# Side-chain swaps in an antibody against plipastatin synthase subunit E

Target, from plipastatin synthase subunit E of Actinomycetes: MDIATIENQIITWCRELGLKITSADDDFFACGGTSLTAVKLMNRADAQYSEDALSPDDLYERSSIAAIAATIHANLLETAPQR

Starting antibody Fv: VH: QVQLVQSGAEVKKPGASVKVSCKASGYTGTRSLFSWVRQAPGQGLEWMGVIVNEYAAAYAQKLQGRVTMTTDTSTSTAYMELRSLRSDDTAVYYCARFSQDYFDVWGQGTTVTVSS VL: DIQMTQSPSSLSASVGDRVTITCRASEDISSFHSWYQQKPGKAPKLLIYAASNLYTGVPSRFSGSGSGTDFTLTISSLQPEDFATYYCQQDIQDITFGQGTKLEIK

The two are predicted to dock like this:
Amino acid sequence: MDIATIENQIITWCRELGLKITSADDDFFACGGTSLTAVKLMNRADAQYSEDALSPDDLYERSSIAAIAATIHANLLETAPQR
Amino acid sequence: QVQLVQSGAEVKKPGASVKVSCKASGYTGTRSLFSWVRQAPGQGLEWMGVIVNEYAAAYAQKLQGRVTMTTDTSTSTAYMELRSLRSDDTAVYYCARFSQDYFDVWGQGTTVTVSS
Amino acid sequence: DIQMTQSPSSLSASVGDRVTITCRASEDISSFHSWYQQKPGKAPKLLIYAASNLYTGVPSRFSGSGSGTDFTLTISSLQPEDFATYYCQQDIQDITFGQGTKLEIK
């Protein structure tokens, strides 16, 4: 799964959660994200991608939509079956 | 099926702390959100916070600084600690599973009484 | 904080009646809205989620409607086991509950 697909999914979820997102450069918290919406986003990522696909520490440290997507993408590469 | 079983009733003095436990049974698989909701006598429901895993919690703003929520995945147990207790903290404390934007499974409740 | 105001605060009705309870949010919460039933001494039970979706196992006489700020719970034909307190809930940014509506037998 490519990072652009993940990025679009994160944008969709953020909008469903009531955030005013206009681009992947937007910051989750600056656009209205709260601790509750962060928890909901992480739960959706767990259900859609993999357990712990988006950690709290990563989300709070790197909270732009692009960074969230990159975090999830990197974690999917780590948890995928290897050779 | 999931069941949530909470620890027993507590009587505390103002200024003390209380820690309520919530043990999940029948729970397997991926991360679930455990949330705490309290209800003062004769009053409505008040959300206290939610915890995703041992690292992440979101607390109601009015309780920020007084509440800590934790989990122990090895025992499938969630904990809520409320510090600096006041008489208006007297309530029944429920743990609940927060799933897809709603509370679908609730514990039996734990009565906490704060009196001088 | 988003305030959730239920109307009425209490209601007397007879078995077989159609009952309507309303909930108003102080700001637009889209469809991030749920209804719960609570009987004395018991934990709440989920009835309706996402404004209009009936939770599994809930009798079909219960229905929810609304979006934005105005939400309605309807019981189409009241049964003896429906006498309880009903709470609405929003969860768009934080979680708040309405003050409750007590439904009593007439």

The site is largely helical. Target L36 and V39 offer nonpolar surface, K40 and R44 carry positive charge, and D46 and D52 carry negative charge. Binder residues are marked VH or VL, and unmarked residues are the target's. Numbering is sequential along each chain.

Every structure and outcome here is a computer prediction, not a laboratory measurement. Each mutant makes one swap in the incumbent, the best design so far, and is compared with it.

## 1. VH Y55I

Problem: Does VH Y55I improve predicted binding?

Solution: No, it is roughly neutral. In CDR-H2, tyrosine only grazes target P56, while isoleucine rests against D57. One modest contact seems to replace another, and the starting design stays the incumbent.

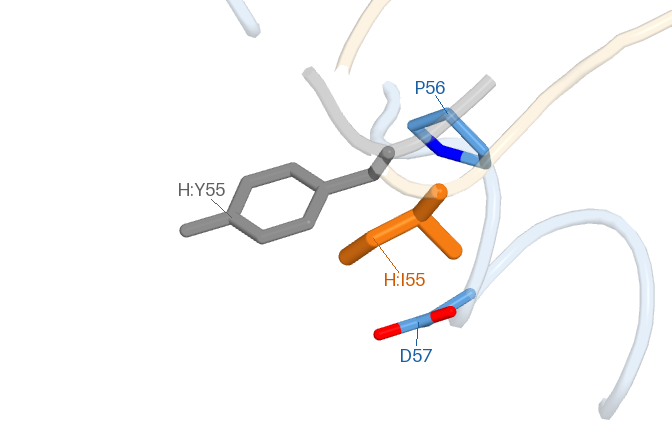
VH Y55I near target P56 and D57, with the old side chain gray, the new one orange and target residues blue, as in all close-ups. Throughout, dashed lines are the polar contacts of just the one model drawn; the description keeps to bonds found in a majority of the models.

## 2. VL D91R

Problem: In your view, does VL D91R make the modelled binder stick better?

Solution: No, predicted binding is far worse. This CDR-L3 aspartate makes a salt bridge and a backbone hydrogen bond with target K40. With arginine, no reliable pose emerges, probably because reversing the charge turns attraction into repulsion. Aspartate stays.

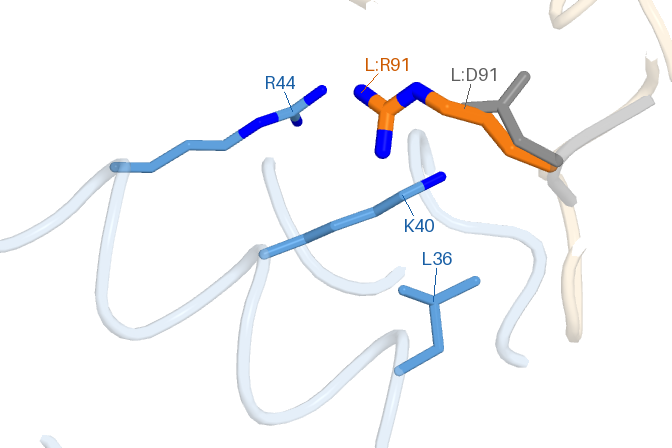
VL D91R laid onto the earlier pose, with target L36, K40 and R44.

## 3. VL Q93L

Problem: How does VL Q93L fare against the incumbent?

Solution: It is predicted to fare about equally. Glutamine, in CDR-L3, hydrogen-bonds to the backbone of target L17. Leucine cannot, but it packs against T34, which may compensate. The main-chain hydrogen bond to T34 survives, and the incumbent stands.

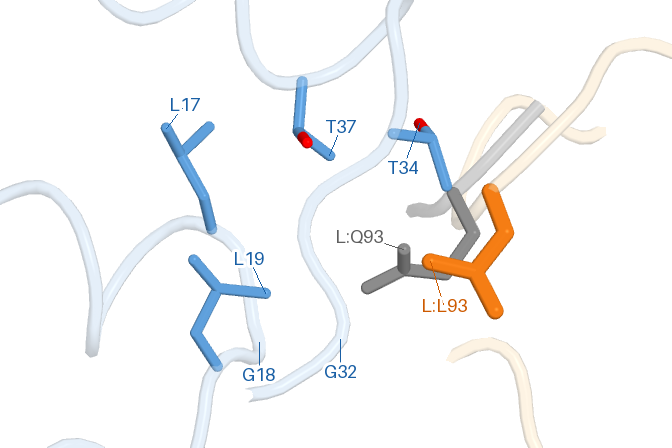
VL Q93L with target L17, G18, L19, G32, T34 and T37.

## 4. VH G29K

Problem: Does VH G29K make the binder less effective?

Solution: No, it is predicted to be equally effective. Like glycine, lysine at this CDR-H1 position only brushes target E51, forming no salt bridge. VH T30 gains a backbone hydrogen bond to E51 and VH V52 meets S35, without evident benefit. Glycine stays.

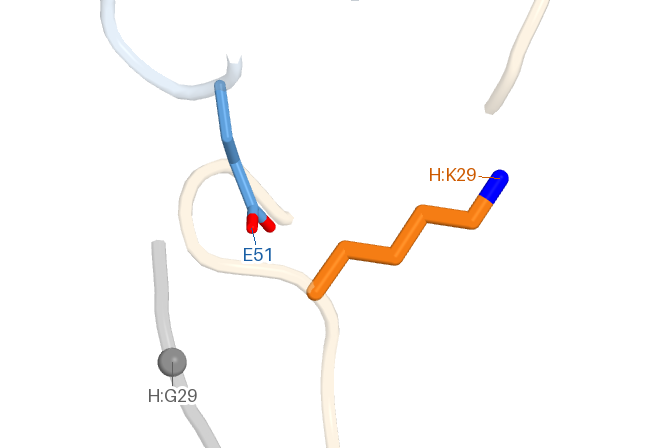
VH G29K near target E51, with the old binder laid onto the new pose.

## 5. VL Q93F

Problem: By your best estimate, does VL Q93F strengthen, weaken or preserve binding?

Solution: It strengthens predicted binding. Phenylalanine gives up glutamine's hydrogen bond to target L17, keeps the main-chain bond to T34 and packs against G18. Glycine leaves the backbone exposed, which may suit a flat ring better than a branched leucine. This mutant becomes the incumbent.

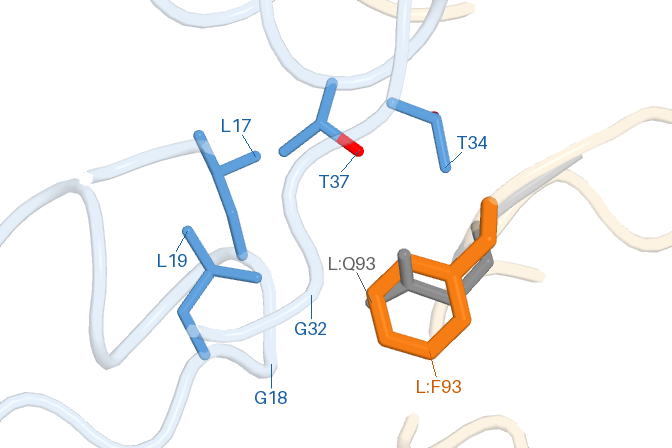
VL Q93F with target L17, G18, L19, G32, T34 and T37.

## 6. VL F93R

Problem: Does VL F93R improve predicted binding?

Solution: No, it makes it worse. Packing on target G18 and the main-chain bond to T34 both disappear, and arginine merely skims T34, L36 and T37. A flexible, charged chain appears to fit poorly here, even though VH A58 gains packing on S35 and VH D101 a salt bridge to K40. Phenylalanine stays.

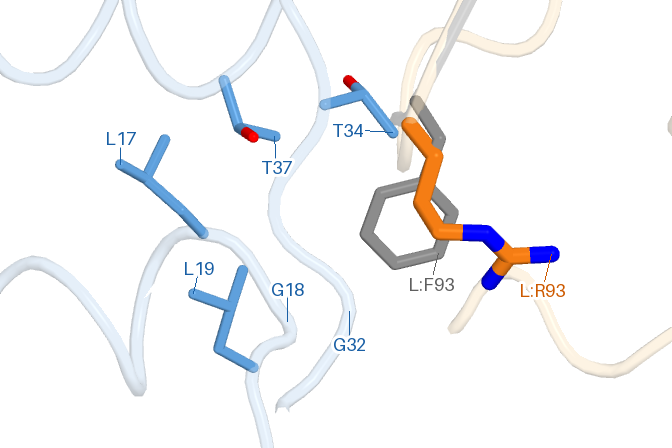
VL F93R with target L17, G18, L19, G32, T34 and T37.

## 7. VL I92V

Problem: Would you expect VL I92V to make the binder stick better?

Solution: No, predicted binding is far worse. Both residues make only glancing contact with target L17, T37 and K40, so the contacts do not explain the drop. Isoleucine's extra carbon may help support CDR-L3, though that is conjecture. The swap is discarded.

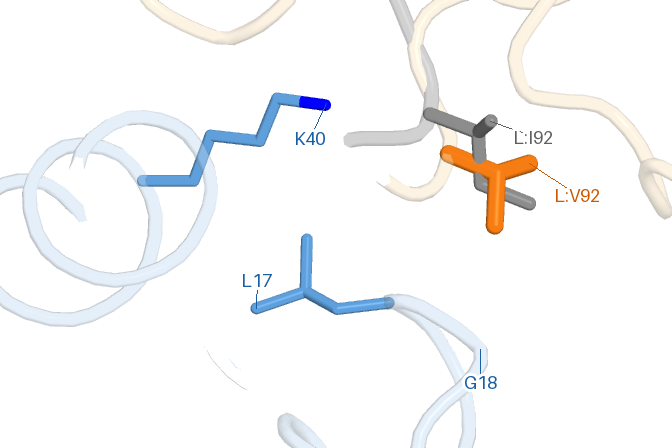
VL I92V with target L17, G18 and K40.

## 8. VH N53F

Problem: Briefly, how does VH N53F compare with the incumbent?

Solution: It fares about equally in the prediction. Asparagine, in CDR-H2, packs against target P56, whereas the larger ring finds no lasting partner. The VH D101 salt bridge to R44 and VL F32 packing on E16 also lapse, apparently at little cost. The incumbent stands.

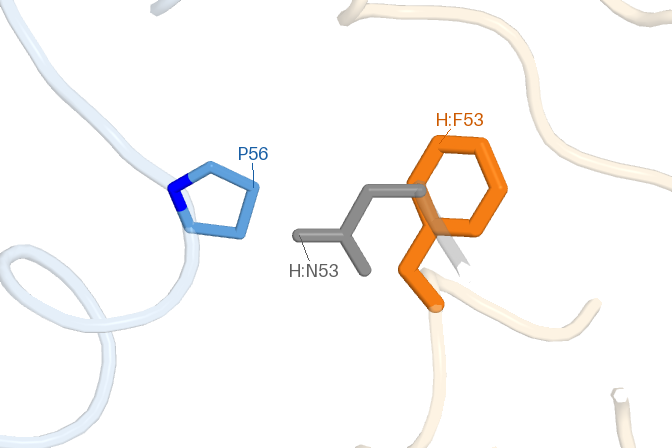
VH N53F near target P56.

## 9. VH N53G

Problem: Does VH N53G render the binder less effective?

Solution: No, predicted binding is about the same. Removing the side chain loses the contact with target P56, and VL F32 again leaves E16. Since both a ring and glycine are tolerated, asparagine's packing probably contributes little. The swap is not kept.

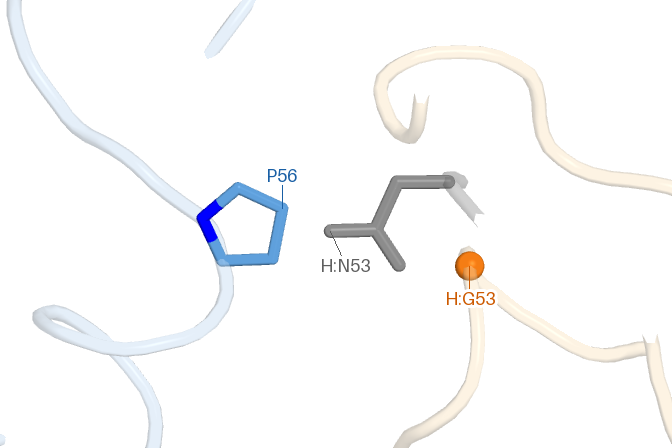
VH N53G near target P56.

## 10. VH F98H

Problem: Is VH F98H likely to strengthen, weaken or preserve binding?

Solution: It weakens it, by this estimate. This CDR-H3 phenylalanine covers target L36, V39 and K40. Histidine retains only L36, suggesting that a smaller, more polar ring suits this greasy patch less well. VH D101 also loses its bridge to R44, and VL F32 its packing on E16. Phenylalanine stays.

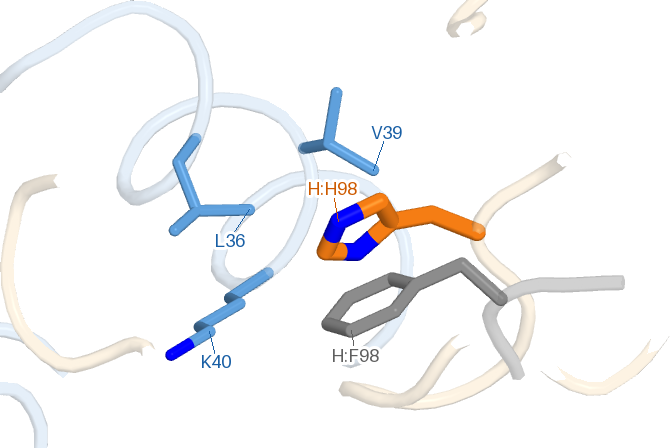
VH F98H with target L36, V39 and K40.

## 11. VH L33F

Problem: Does VH L33F improve predicted binding?

Solution: No, it is roughly neutral. Leucine, in CDR-H1, packs against target V39, and phenylalanine extends that contact to M42 and N43. There seems to be room for a ring but no reward for it, so leucine stays.

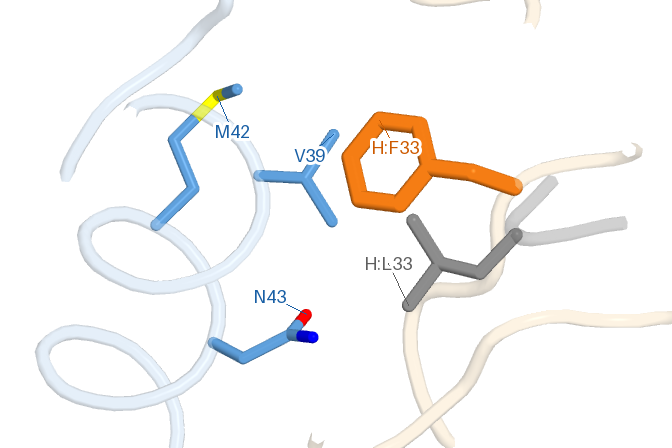
VH L33F with target V39, M42 and N43.

## 12. VL F32R

Problem: What is your view: does VL F32R help the binder stick?

Solution: No, it worsens predicted binding. This CDR-L1 ring lies against target E16 and L17. Arginine instead hydrogen-bonds to the E16 backbone and brings positive charge near K40 and R44. Repulsion and lost packing probably outweigh that bond. Elsewhere, VH A58 gains S35 and VL F93 gains T37, while VH R31 loses M42. The incumbent stands.

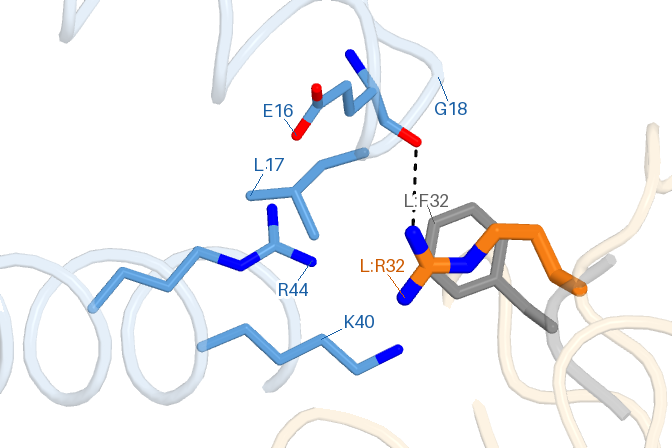
VL F32R with target E16, L17, G18, K40 and R44.

## 13. VH N53V

Problem: How does VH N53V fare against the incumbent?

Solution: About equally, as modelled. Valine loses asparagine's contact with target P56, which VH Y55 takes up, and VH D101 loses its K40 packing and R44 salt bridge. The position again looks tolerant, and asparagine stays.

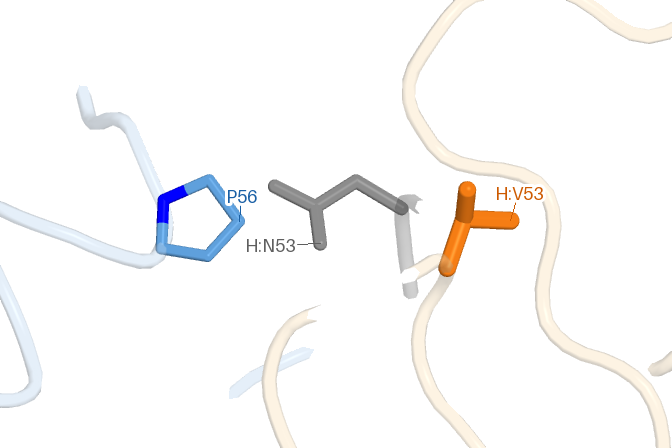
VH N53V near target P56.

## 14. VL F32Y

Problem: Does VL F32Y render the binder less effective?

Solution: Yes, it is predicted to be less effective. The ring's packing shifts from target E16 and L17 to L17 and K40. Other mutants lose E16 harmlessly, so that alone is an unlikely cause. The added hydroxyl, which gains no hydrogen bond to the target, may be costly to bury. Phenylalanine stays.

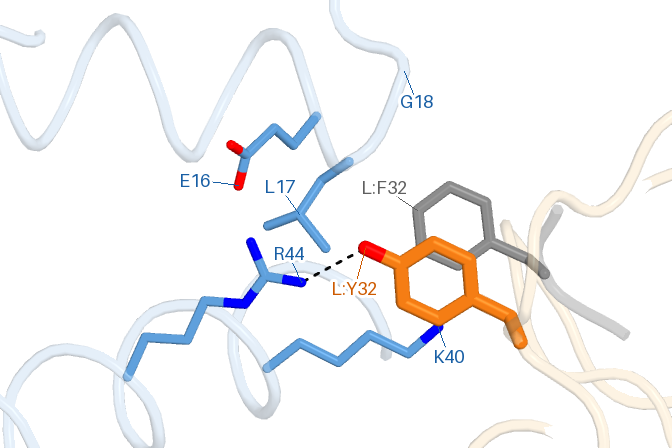
VL F32Y with target E16, L17, G18, K40 and R44.

## 15. VH A58D

Problem: Would you estimate that VH A58D strengthens, weakens or preserves binding?

Solution: It strengthens predicted binding. Alanine, in CDR-H2, hardly reaches target S35, while aspartate hydrogen-bonds to both its backbone and its side chain. A short carboxylate is well suited to accepting such bonds, which likely explains the gain. VH D101 also adds a hydrogen bond to N43. This mutant becomes the incumbent.

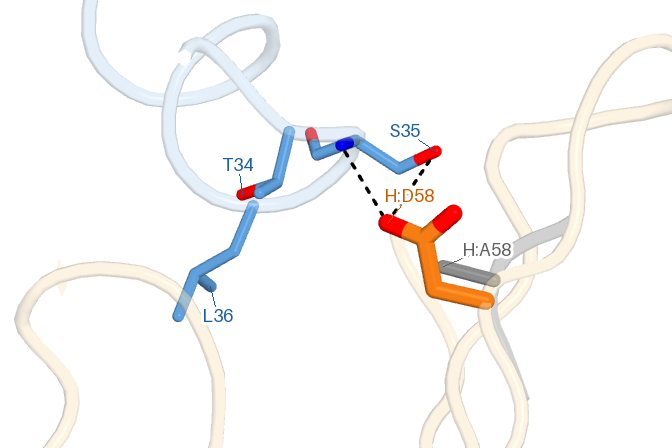
VH A58D with target T34, S35 and L36, the old binder laid onto the new pose.

## The resulting design

The best design carries VL Q93F and VH A58D. It is predicted to bind far better than the starting antibody, with a confidently modelled interface.

Final sequence: VH: QVQLVQSGAEVKKPGASVKVSCKASGYTGTRSLFSWVRQAPGQGLEWMGVIVNEYAADYAQKLQGRVTMTTDTSTSTAYMELRSLRSDDTAVYYCARFSQDYFDVWGQGTTVTVSS VL: DIQMTQSPSSLSASVGDRVTITCRASEDISSFHSWYQQKPGKAPKLLIYAASNLYTGVPSRFSGSGSGTDFTLTISSLQPEDFATYYCQQDIFDITFGQGTKLEIK

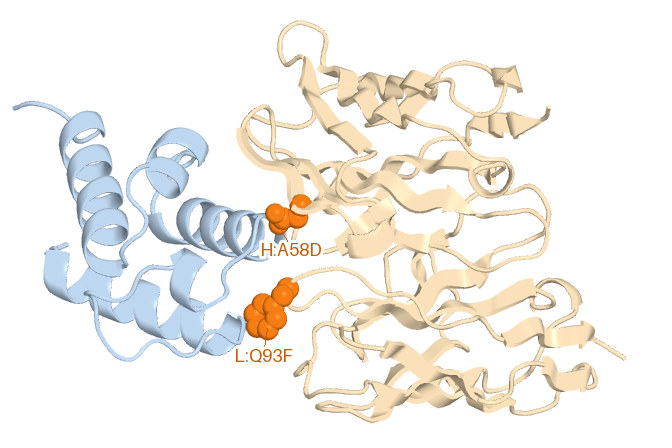
The final complex, with the target pale blue, the binder pale orange and side chains changed from the start as orange spheres.

## What this target wants

The predictions favor phenylalanine at three places: VH F98 over target L36, V39 and K40, VL F32 against E16, L17 and K40, and VL F93 on G18 and L19. They also favor acidic partners, with VL D91 pairing with K40 and VH D58 hydrogen-bonding to S35. VL I92 is worth keeping despite its light contact.

VH R31 forms salt bridges with D46 and D52, VH D101 with R44, and VL I95 packs on L36, though no swap tests these directly. VH positions 29, 33, 53 and 55 tolerate the swaps tried without gain.

The predictions argue against positive charge near K40 and R44, arginine at VL 93, more polar rings at VH 98 or VL 32, and shortening VL 92 to valine.